User: The target is a response regulatory domain-containing protein from Rhizobiaceae: MRILVVDREFLVAMEVEAVLAEALPCEVQIATPRNYAVELERARFNVIVIDSALIDAENGEAARRLRASGAGLVFTTLGFEDMAGMQGWDGITVVSKPFDDHHLVEAVKNAARV

The starting antibody Fv is: VH: QVQLVQSGAEVKKPGSSVKVSCKASGGTFSDQMQSWVRQAPGQGLEYLGYIVPDYDTIRYNQKFKGRVTITADKSTSTAYMELSSLRSEDTAVYYCARGGSFQYSAGFLNYWGQGTMVTVSS VL: DVVMTQSPLSLPVTLGQPASISCRSSQSLLRRSRRTFRYWFQQRPGQSPRRLIYKVSNRDSGVPDRFSGSGSGTDFTLKISRVEAEDVGVYYCMQRRRGLGTFGQGTKLEIK

Backbone model:
Amino acid sequence: MRILVVDREFLVAMEVEAVLAEALPCEVQIATPRNYAVELERARFNVIVIDSALIDAENGEAARRLRASGAGLVFTTLGFEDMAGMQGWDGITVVSKPFDDHHLVEAVKNAARV
Amino acid sequence: QVQLVQSGAEVKKPGSSVKVSCKASGGTFSDQMQSWVRQAPGQGLEYLGYIVPDYDTIRYNQKFKGRVTITADKSTSTAYMELSSLRSEDTAVYYCARGGSFQYSAGFLNYWGQGTMVTVSS
Amino acid sequence: DVVMTQSPLSLPVTLGQPASISCRSSQSLLRRSRRTFRYWFQQRPGQSPRRLIYKVSNRDSGVPDRFSGSGSGTDFTLKISRVEAEDVGVYYCMQRRRGLGTFGQGTKLEIK
Repeated sequence: MRILVVDREFLVAMEVEAVLAEALPCEVQIATPRNYAVELERARFNVIVIDSALIDAENGEAARRLRASGAGLVFTTLGFEDMAGMQGWDGITVVSKPFDDHHLVEAVKNAARV
Repeated sequence: QVQLVQSGAEVKKPGSSVKVSCKASGGTFSDQMQSWVRQAPGQGLEYLGYIVPDYDTIRYNQKFKGRVTITADKSTSTAYMELSSLRSEDTAVYYCARGGSFQYSAGFLNYWGQGTMVTVSS
Repeated sequence: DVVMTQSPLSLPVTLGQPASISCRSSQSLLRRSRRTFRYWFQQRPGQSPRRLIYKVSNRDSGVPDRFSGSGSGTDFTLKISRVEAEDVGVYYCMQRRRGLGTFGQGTKLEIK
């Protein structure tokens, strides 16, 4: 299972990798908001774990890119309210920061299922 | 193959500052941890801190907080460490080291510079 | 503050014999071990340090298979199955947490 983690905060991305790499047979790649689009063009991923703050519009460029990737999606957020205005993302798992390890692992496993 | 080339040896007076450079070639620069480690003569290794240029993430060993400044220049693929208010006990070889993997656990201190001797004497 | 304690600090070994270096972290890692990583480094005389082992037991490329790492909890160990002349140097354990590393004091390995 190949996982892309996108967050502005290196320590957050680092913690996501640490949790997932211990719990799952996976390869985790970390990318910044500036770089992840290039990484999506260079490789295929089973799951993308991405900060919900990077999704600024339902049909914006980021939304179209994520949907086109074919990857399962997990959003990370500082609170439930961050997802309340994100139409078009029904059924996408949201994991709050700071992470509950079990919740993060289960969210990724569920997103990897087609 | 990643190579790290550091600036030359320096002799400094107490109370002054030193800025050591570390130029990287090969591989990617801005998405890797750029770390600094020092070694006083006859002593062990001491971790100073790191920068991840693409994340603008900078962390310091608390022992050196307030005296050490770590920066990077993406356009020249060069990391810098500046140590201020120098004391005789800051006499050491200063190493830069760089990550070599996008996996956090594996991308840590993979490549090392040749070291820069900094001597603080009055 | 985390303290990394190595034992022994001086390790004279006969060529061809095994060597073992222990490292203990002062910080409990029981519930956070997956966010704390352990490394071994070698520094040959006059050279820059070299990483040998990452994530407790993984050898880096080019590290001979006579080197092995193991450990759990606060304790971890570097073993050399048969010491060779090129193994002379100082060995450092390291714990990394939240991006920052803490080295042990070092173990000087010598051929007696």

Where do they meet?

Expert: The heavy chain surrounds target Phe10 and reaches Met14, Glu17 and Gln29, while light-chain arginines pair with target Glu15 and Asp101. Numbering is sequential along each chain. All structures and binding outcomes here are computed predictions, not measurements.

User: Is the target predicted to be bound less tightly after heavy-chain Asp54→Ile and Tyr104→Phe?

Expert: Asp54 forms a salt bridge with target Arg34, and Tyr104 lies against target Met14 and Glu17. The prediction is yes, less tightly. The variant has no reliable placement, but losing the charge pair may contribute.

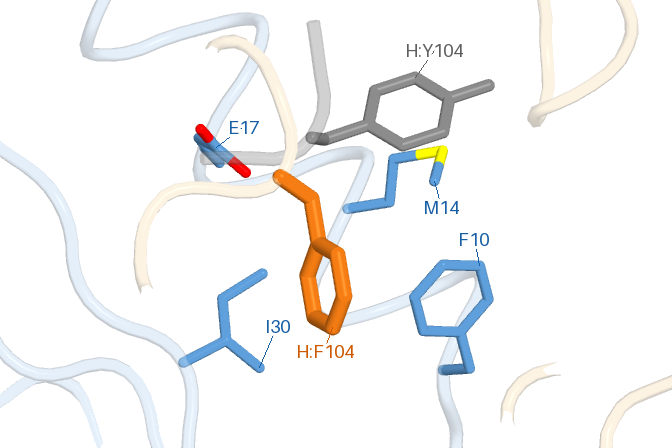
Heavy-chain Tyr104→Phe near target Met14 and Glu17, with the old side chain gray, the new orange and target residues blue. Each close-up shows one of several predicted models, with close polar atoms joined by dashes; some don't hold up in repeat predictions, and the text doesn't count them.

User: With heavy-chain Asp54→Glu, Tyr104→Trp and Ser105→Asn, plus light-chain Arg34→Lys, would the binder be expected to hold on more firmly?

Expert: Besides those contacts at 54 and 104, Ser105 grazes target Glu17, and light-chain Arg34 meets target Glu22 and Asp101. The modelled hold is about as firm as before. The new contacts are uncertain, though preserving both charges and an aromatic ring may limit disruption.

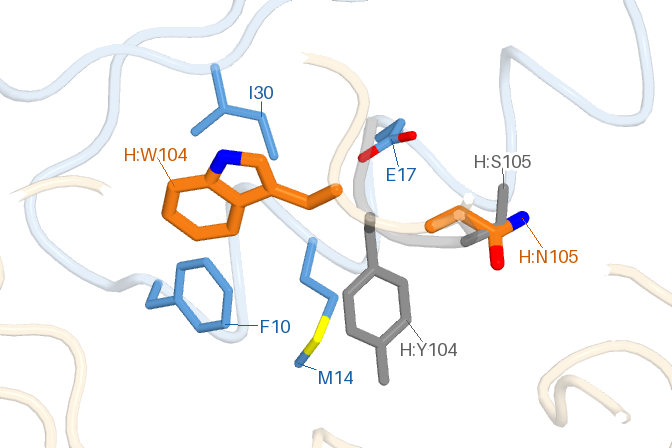
Heavy-chain Tyr104→Trp and Ser105→Asn, overlaid on the parent pose near target Met14 and Glu17.

User: Does predicted binding get worse or better with heavy-chain Phe102→Met and Ser105→Thr, plus light-chain Phe37→Tyr?

Expert: The old residues touch target Gln29, Glu17 and Ala18, respectively. Most likely neither, by prediction. Met102 adds a backbone hydrogen bond with target Ile30, Thr105 bonds to target Glu17, and Tyr37 keeps its predecessor's contact, all without evident benefit.

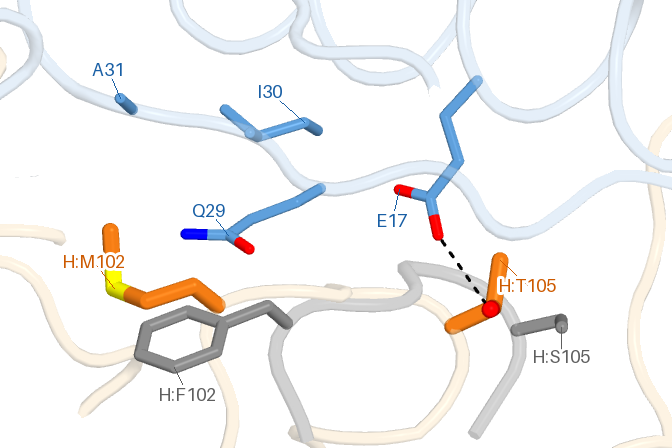
Heavy-chain Phe102→Met and Ser105→Thr near target Glu17, Gln29 and Ile30.

User: Evaluate heavy-chain Asp54→Lys and Thr57→Ile with light-chain Ser33→Thr: is the modelled binder better, worse or equivalent?

Expert: Asp54 pairs with target Arg34, Thr57 touches target Phe10, and Ser33 brushes target Glu22. A worse binder is predicted. The geometry is unresolved, but lysine could repel the target arginine.

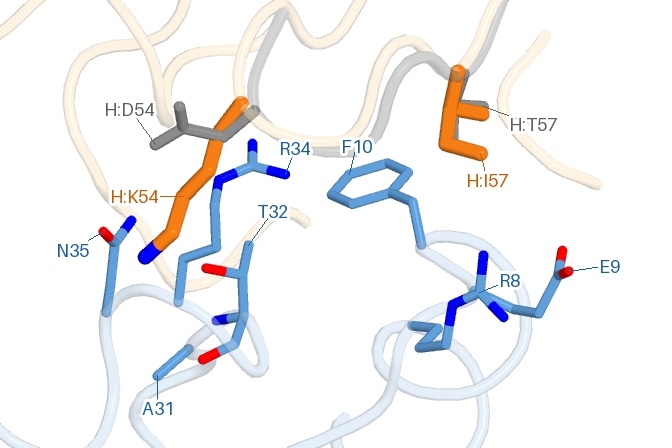
Heavy-chain Asp54→Lys and Thr57→Ile, overlaid on the parent pose near target Phe10 and Arg34.

User: Will computed binding loosen after heavy-chain Tyr104→Arg and Ser105→Asn, plus light-chain Arg34→Lys?

Expert: Together, the old residues contact target Met14, Glu17, Glu22 and Asp101. Looser binding is expected. No dependable pose emerges, though arginine may suit the nonpolar surface around target Met14 poorly.

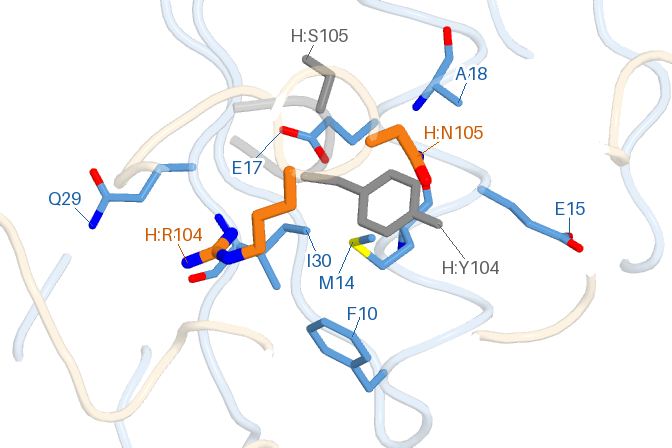
Heavy-chain Tyr104→Arg and Ser105→Asn near target Met14 and Glu17.

User: Would heavy-chain Tyr55→Glu, Arg59→Gln and Tyr104→Phe, plus light-chain Arg34→Tyr, give a firmer modelled hold?

Expert: Tyr55 covers target Arg8, Glu9, Phe10 and Thr32, Arg59 touches target Leu11, and the other two sit as described. The predicted hold is less firm. New contacts are unclear, but losing the ring at 55 plausibly costs packing.

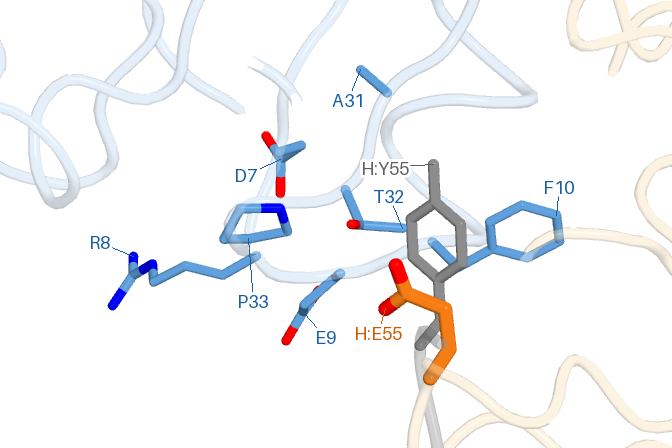
Heavy-chain Tyr55→Glu near target Arg8, Glu9 and Phe10.

User: Is expected binding worse or better with heavy-chain Phe102→Trp and Tyr104→Ile, plus light-chain Arg35→His?

Expert: Phe102 meets target Gln29, Tyr104 meets target Met14 and Glu17, and Arg35 pairs with target Asp101. Better, most likely, according to the prediction, so this replaces the starting design as the parent sequence. Trp102 keeps the Gln29 contact, Ile104 nestles among target Phe10, Met14 and Ile30, and His35 trades the salt bridge for packing against target Glu15 and Val19. A better nonpolar fit may explain the shared gain.

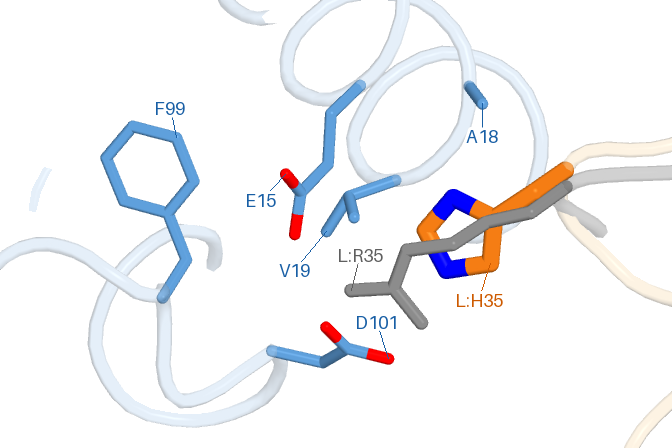
Light-chain Arg35→His near target Glu15, Val19 and Asp101.

User: Evaluate heavy-chain Ser105→Arg with light-chain Arg34→Ser and Phe37→Val: better, worse or equivalent?

Expert: Ser105 now hydrogen-bonds to target Glu17, light-chain Arg34 meets target Glu22 and Asp101, and Phe37 covers target Ala18. Worse, as modelled. None of the replacements keeps a stable contact, which probably outweighs new ones from heavy-chain Asp31 and Asp54 to target Asn35 and Thr32.

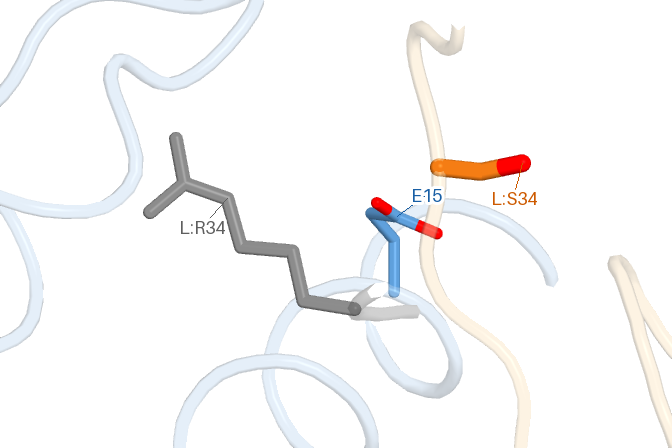
Light-chain Arg34→Ser near target Glu15, with the parent overlaid on the new pose.

User: Is the target expected to be bound less tightly after heavy-chain Met33→Ile, Gln103→Thr and Ile104→Trp?

Expert: Met33 touches target Phe10, Gln103 touches target Glu27, and Ile104 occupies the nonpolar patch. Predicted binding is far weaker, with no trustworthy pose. Bulk at 104 is a doubtful explanation on its own, since an earlier variant tolerates tryptophan there.

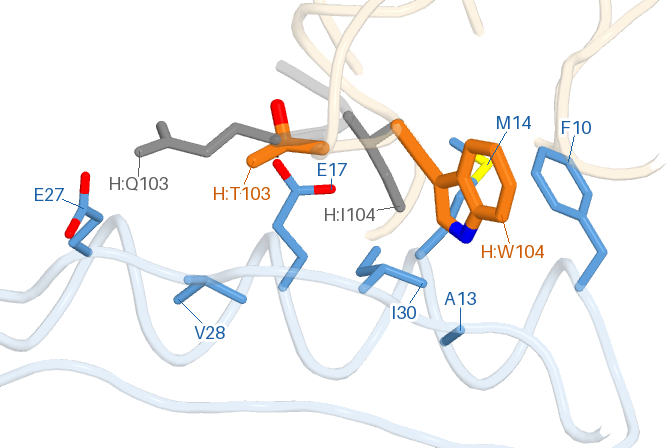
Heavy-chain Ile104→Trp and Gln103→Thr near target Met14, Glu27 and Ile30.

User: Would heavy-chain Tyr55→Asn, Thr57→Leu and Gln103→Tyr, plus light-chain Gly99→Ile, strengthen the predicted hold?

Expert: Tyr55 and Thr57 share target Phe10, Gln103 meets target Glu27, and Gly99 skims target Met14. The computed hold is much less firm. Placement is uncertain, and removing the ring at 55 is again a possible cause.

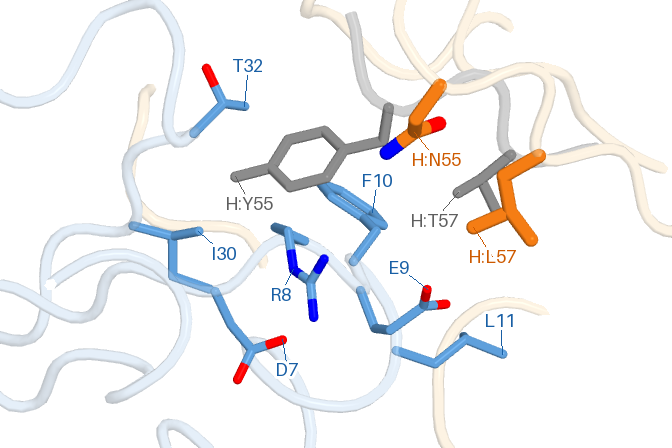
Heavy-chain Tyr55→Asn and Thr57→Leu near target Glu9, Phe10 and Thr32.

User: Does modelled binding get worse or better with heavy-chain Tyr55→Phe and Ser105→Ile?

Expert: Tyr55 spans target Arg8 to Phe10, Ile30 and Thr32, while Ser105 bonds to target Glu17 through backbone and side chain. Better is the prediction, making this the parent sequence. Phe55 adds target Ala31, and Ile105 rests against Glu17, keeping the backbone bond. Light-chain Lys55 gains a bond to target Ala21, although heavy-chain Met33 leaves target Phe10 and light-chain Arg34 leaves target Glu22. Added packing seems to compensate for both lost hydroxyls.

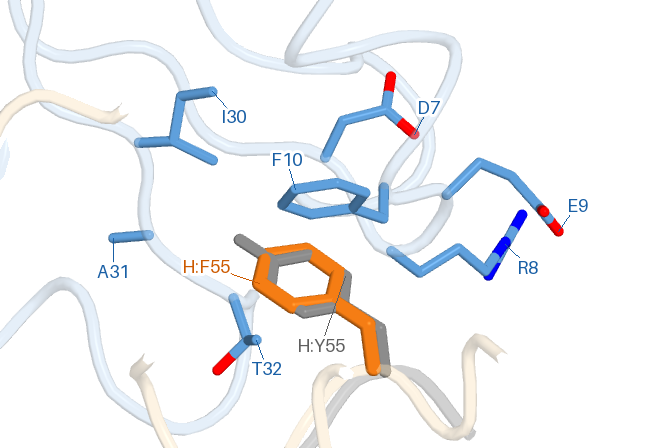
Heavy-chain Tyr55→Phe near target Phe10, Ile30 and Ala31.

User: Evaluate heavy-chain Asp54→Ser and Phe55→Ile with light-chain Thr36→Leu: better, worse or equivalent?

Expert: Asp54 now hydrogen-bonds to target Asn35, Phe55 spreads beside target Phe10, and Thr36 grazes target Glu22. A far worse binder is predicted, with no settled pose. Isoleucine may be unable to replace a flat ring.

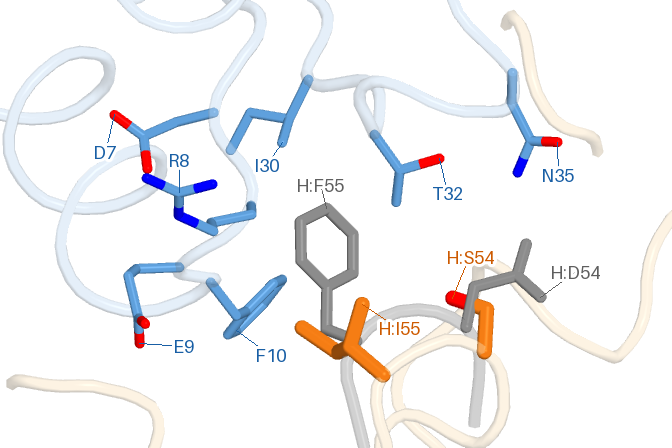
Heavy-chain Phe55→Ile and Asp54→Ser, overlaid on the parent pose near target Phe10 and Asn35.

User: Will predicted binding loosen after heavy-chain Phe55→Val, Trp102→Gln, Gln103→Asn and Ile105→Arg?

Expert: Phe55 sits as before, Trp102 covers target Arg2 and Glu27 to Gln29, and Gln103 and Ile105 meet target Glu27 and Glu17. Much looser binding is expected. Contacts cannot be assigned, but losing two aromatic surfaces probably matters.

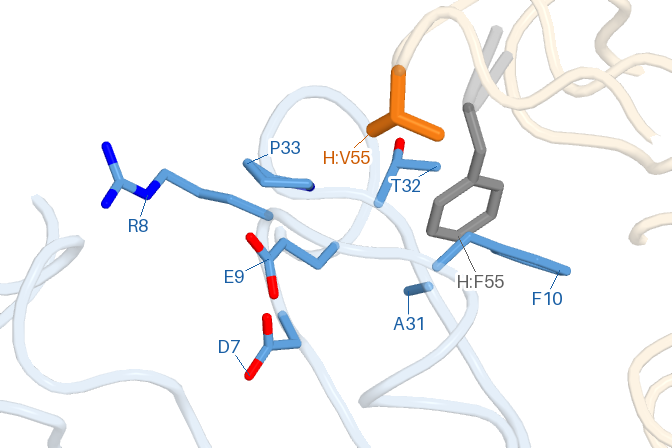
Heavy-chain Phe55→Val near target Arg8, Phe10 and Thr32.

User: With heavy-chain Ile104→Gln and light-chain Val56→Gly, would the binder be predicted to hold on more firmly?

Expert: Ile104 touches target Phe10 and bonds through its backbone to target Glu17, while Val56 has no consistent contact. The modelled hold is far less firm, and the pose is unreliable. A polar amide may suit this patch poorly, though glycine could also loosen the light-chain loop.

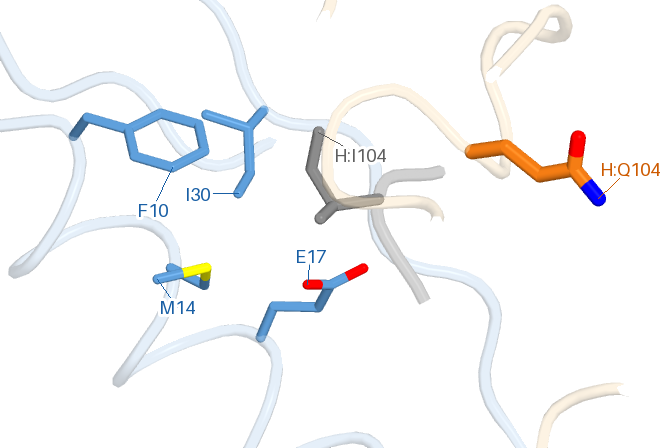
Heavy-chain Ile104→Gln, overlaid on the parent pose near target Phe10 and Met14.

User: Is computed binding worse or better with heavy-chain Gln103→Asn, plus light-chain Phe37→Arg and Lys55→Met?

Expert: Gln103 meets target Glu27, Phe37 covers target Ala18 and Glu22, and Lys55 bonds to the backbone of target Ala21. Far worse, the prediction says. All three replacements only skim the target, perhaps partly because asparagine is shorter and methionine cannot donate lysine's hydrogen bond.

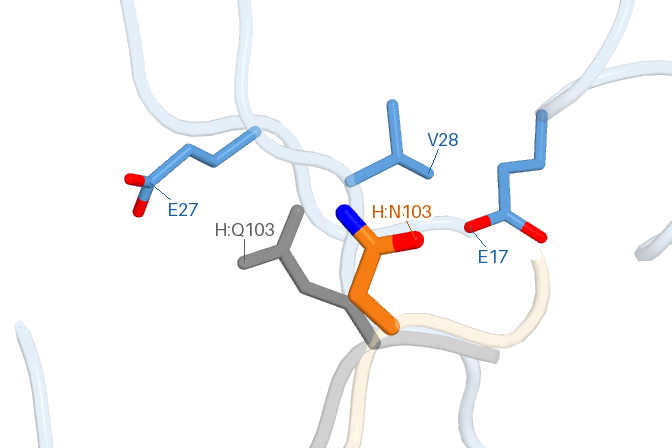
Heavy-chain Gln103→Asn near target Glu17, Glu27 and Val28.

User: Evaluate heavy-chain Gln34→Leu and Trp102→Phe with light-chain Phe37→Gln and Arg98→Gln: better, worse or equivalent?

Expert: Gln34 makes no lasting contact, Trp102 and Phe37 sit as described, and Arg98 brushes target Leu11 and Met14. A better binder is predicted, and all four mutations are kept. Phe102 retains target Arg2, Glu27 and Gln29, Leu34 makes no stable contact, both new glutamines touch only lightly, and light-chain His35 regains target Val19. These contacts do not clearly explain the gain.

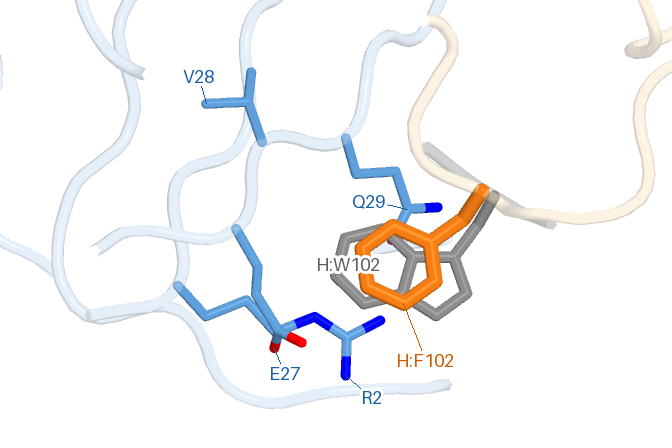
Heavy-chain Trp102→Phe near target Arg2, Glu27 and Gln29.

User: Which design is best overall?

Expert: That last variant, predicted to bind far better than the start and with a confidently modelled interface: VH: QVQLVQSGAEVKKPGSSVKVSCKASGGTFSDQMLSWVRQAPGQGLEYLGYIVPDFDTIRYNQKFKGRVTITADKSTSTAYMELSSLRSEDTAVYYCARGGSFQIIAGFLNYWGQGTMVTVSS VL: DVVMTQSPLSLPVTLGQPASISCRSSQSLLRRSRHTQRYWFQQRPGQSPRRLIYKVSNRDSGVPDRFSGSGSGTDFTLKISRVEAEDVGVYYCMQRRQGLGTFGQGTKLEIK

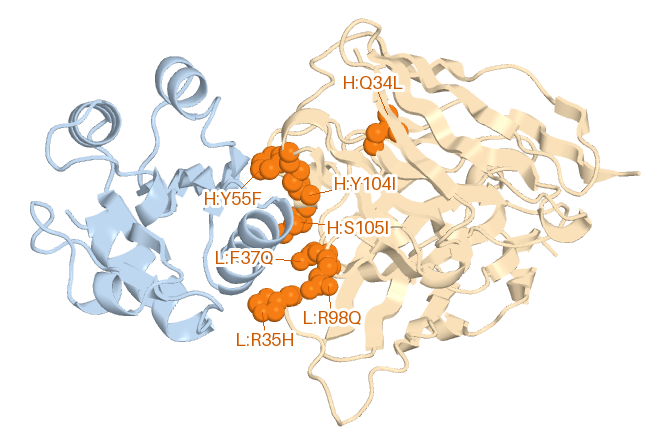
The final complex, with the target pale blue, the binder pale orange and side chains that differ from the start as orange spheres.

User: What does this target want from a binder?

Expert: The predictions favor enclosing target Phe10 with heavy-chain Tyr50, Val52, Thr57, an aromatic ring at 55 and a compact nonpolar residue such as isoleucine at 104. They also favor an aromatic at heavy-chain 102 and glutamine at 103 along the target strand, with the backbone at 104 and 105 bonding to target Glu17. Light-chain Arg34 supplies a positive charge for target Asp101, His35 a ring against target Val19, and Lys55 a hydrogen bond to target Ala21.

They disfavor variants that remove the ring at heavy-chain 55, put glutamine or arginine at 104 or arginine at 105, or strip several light-chain contacts together. Every variant combines mutations, so each single-position preference remains an inference.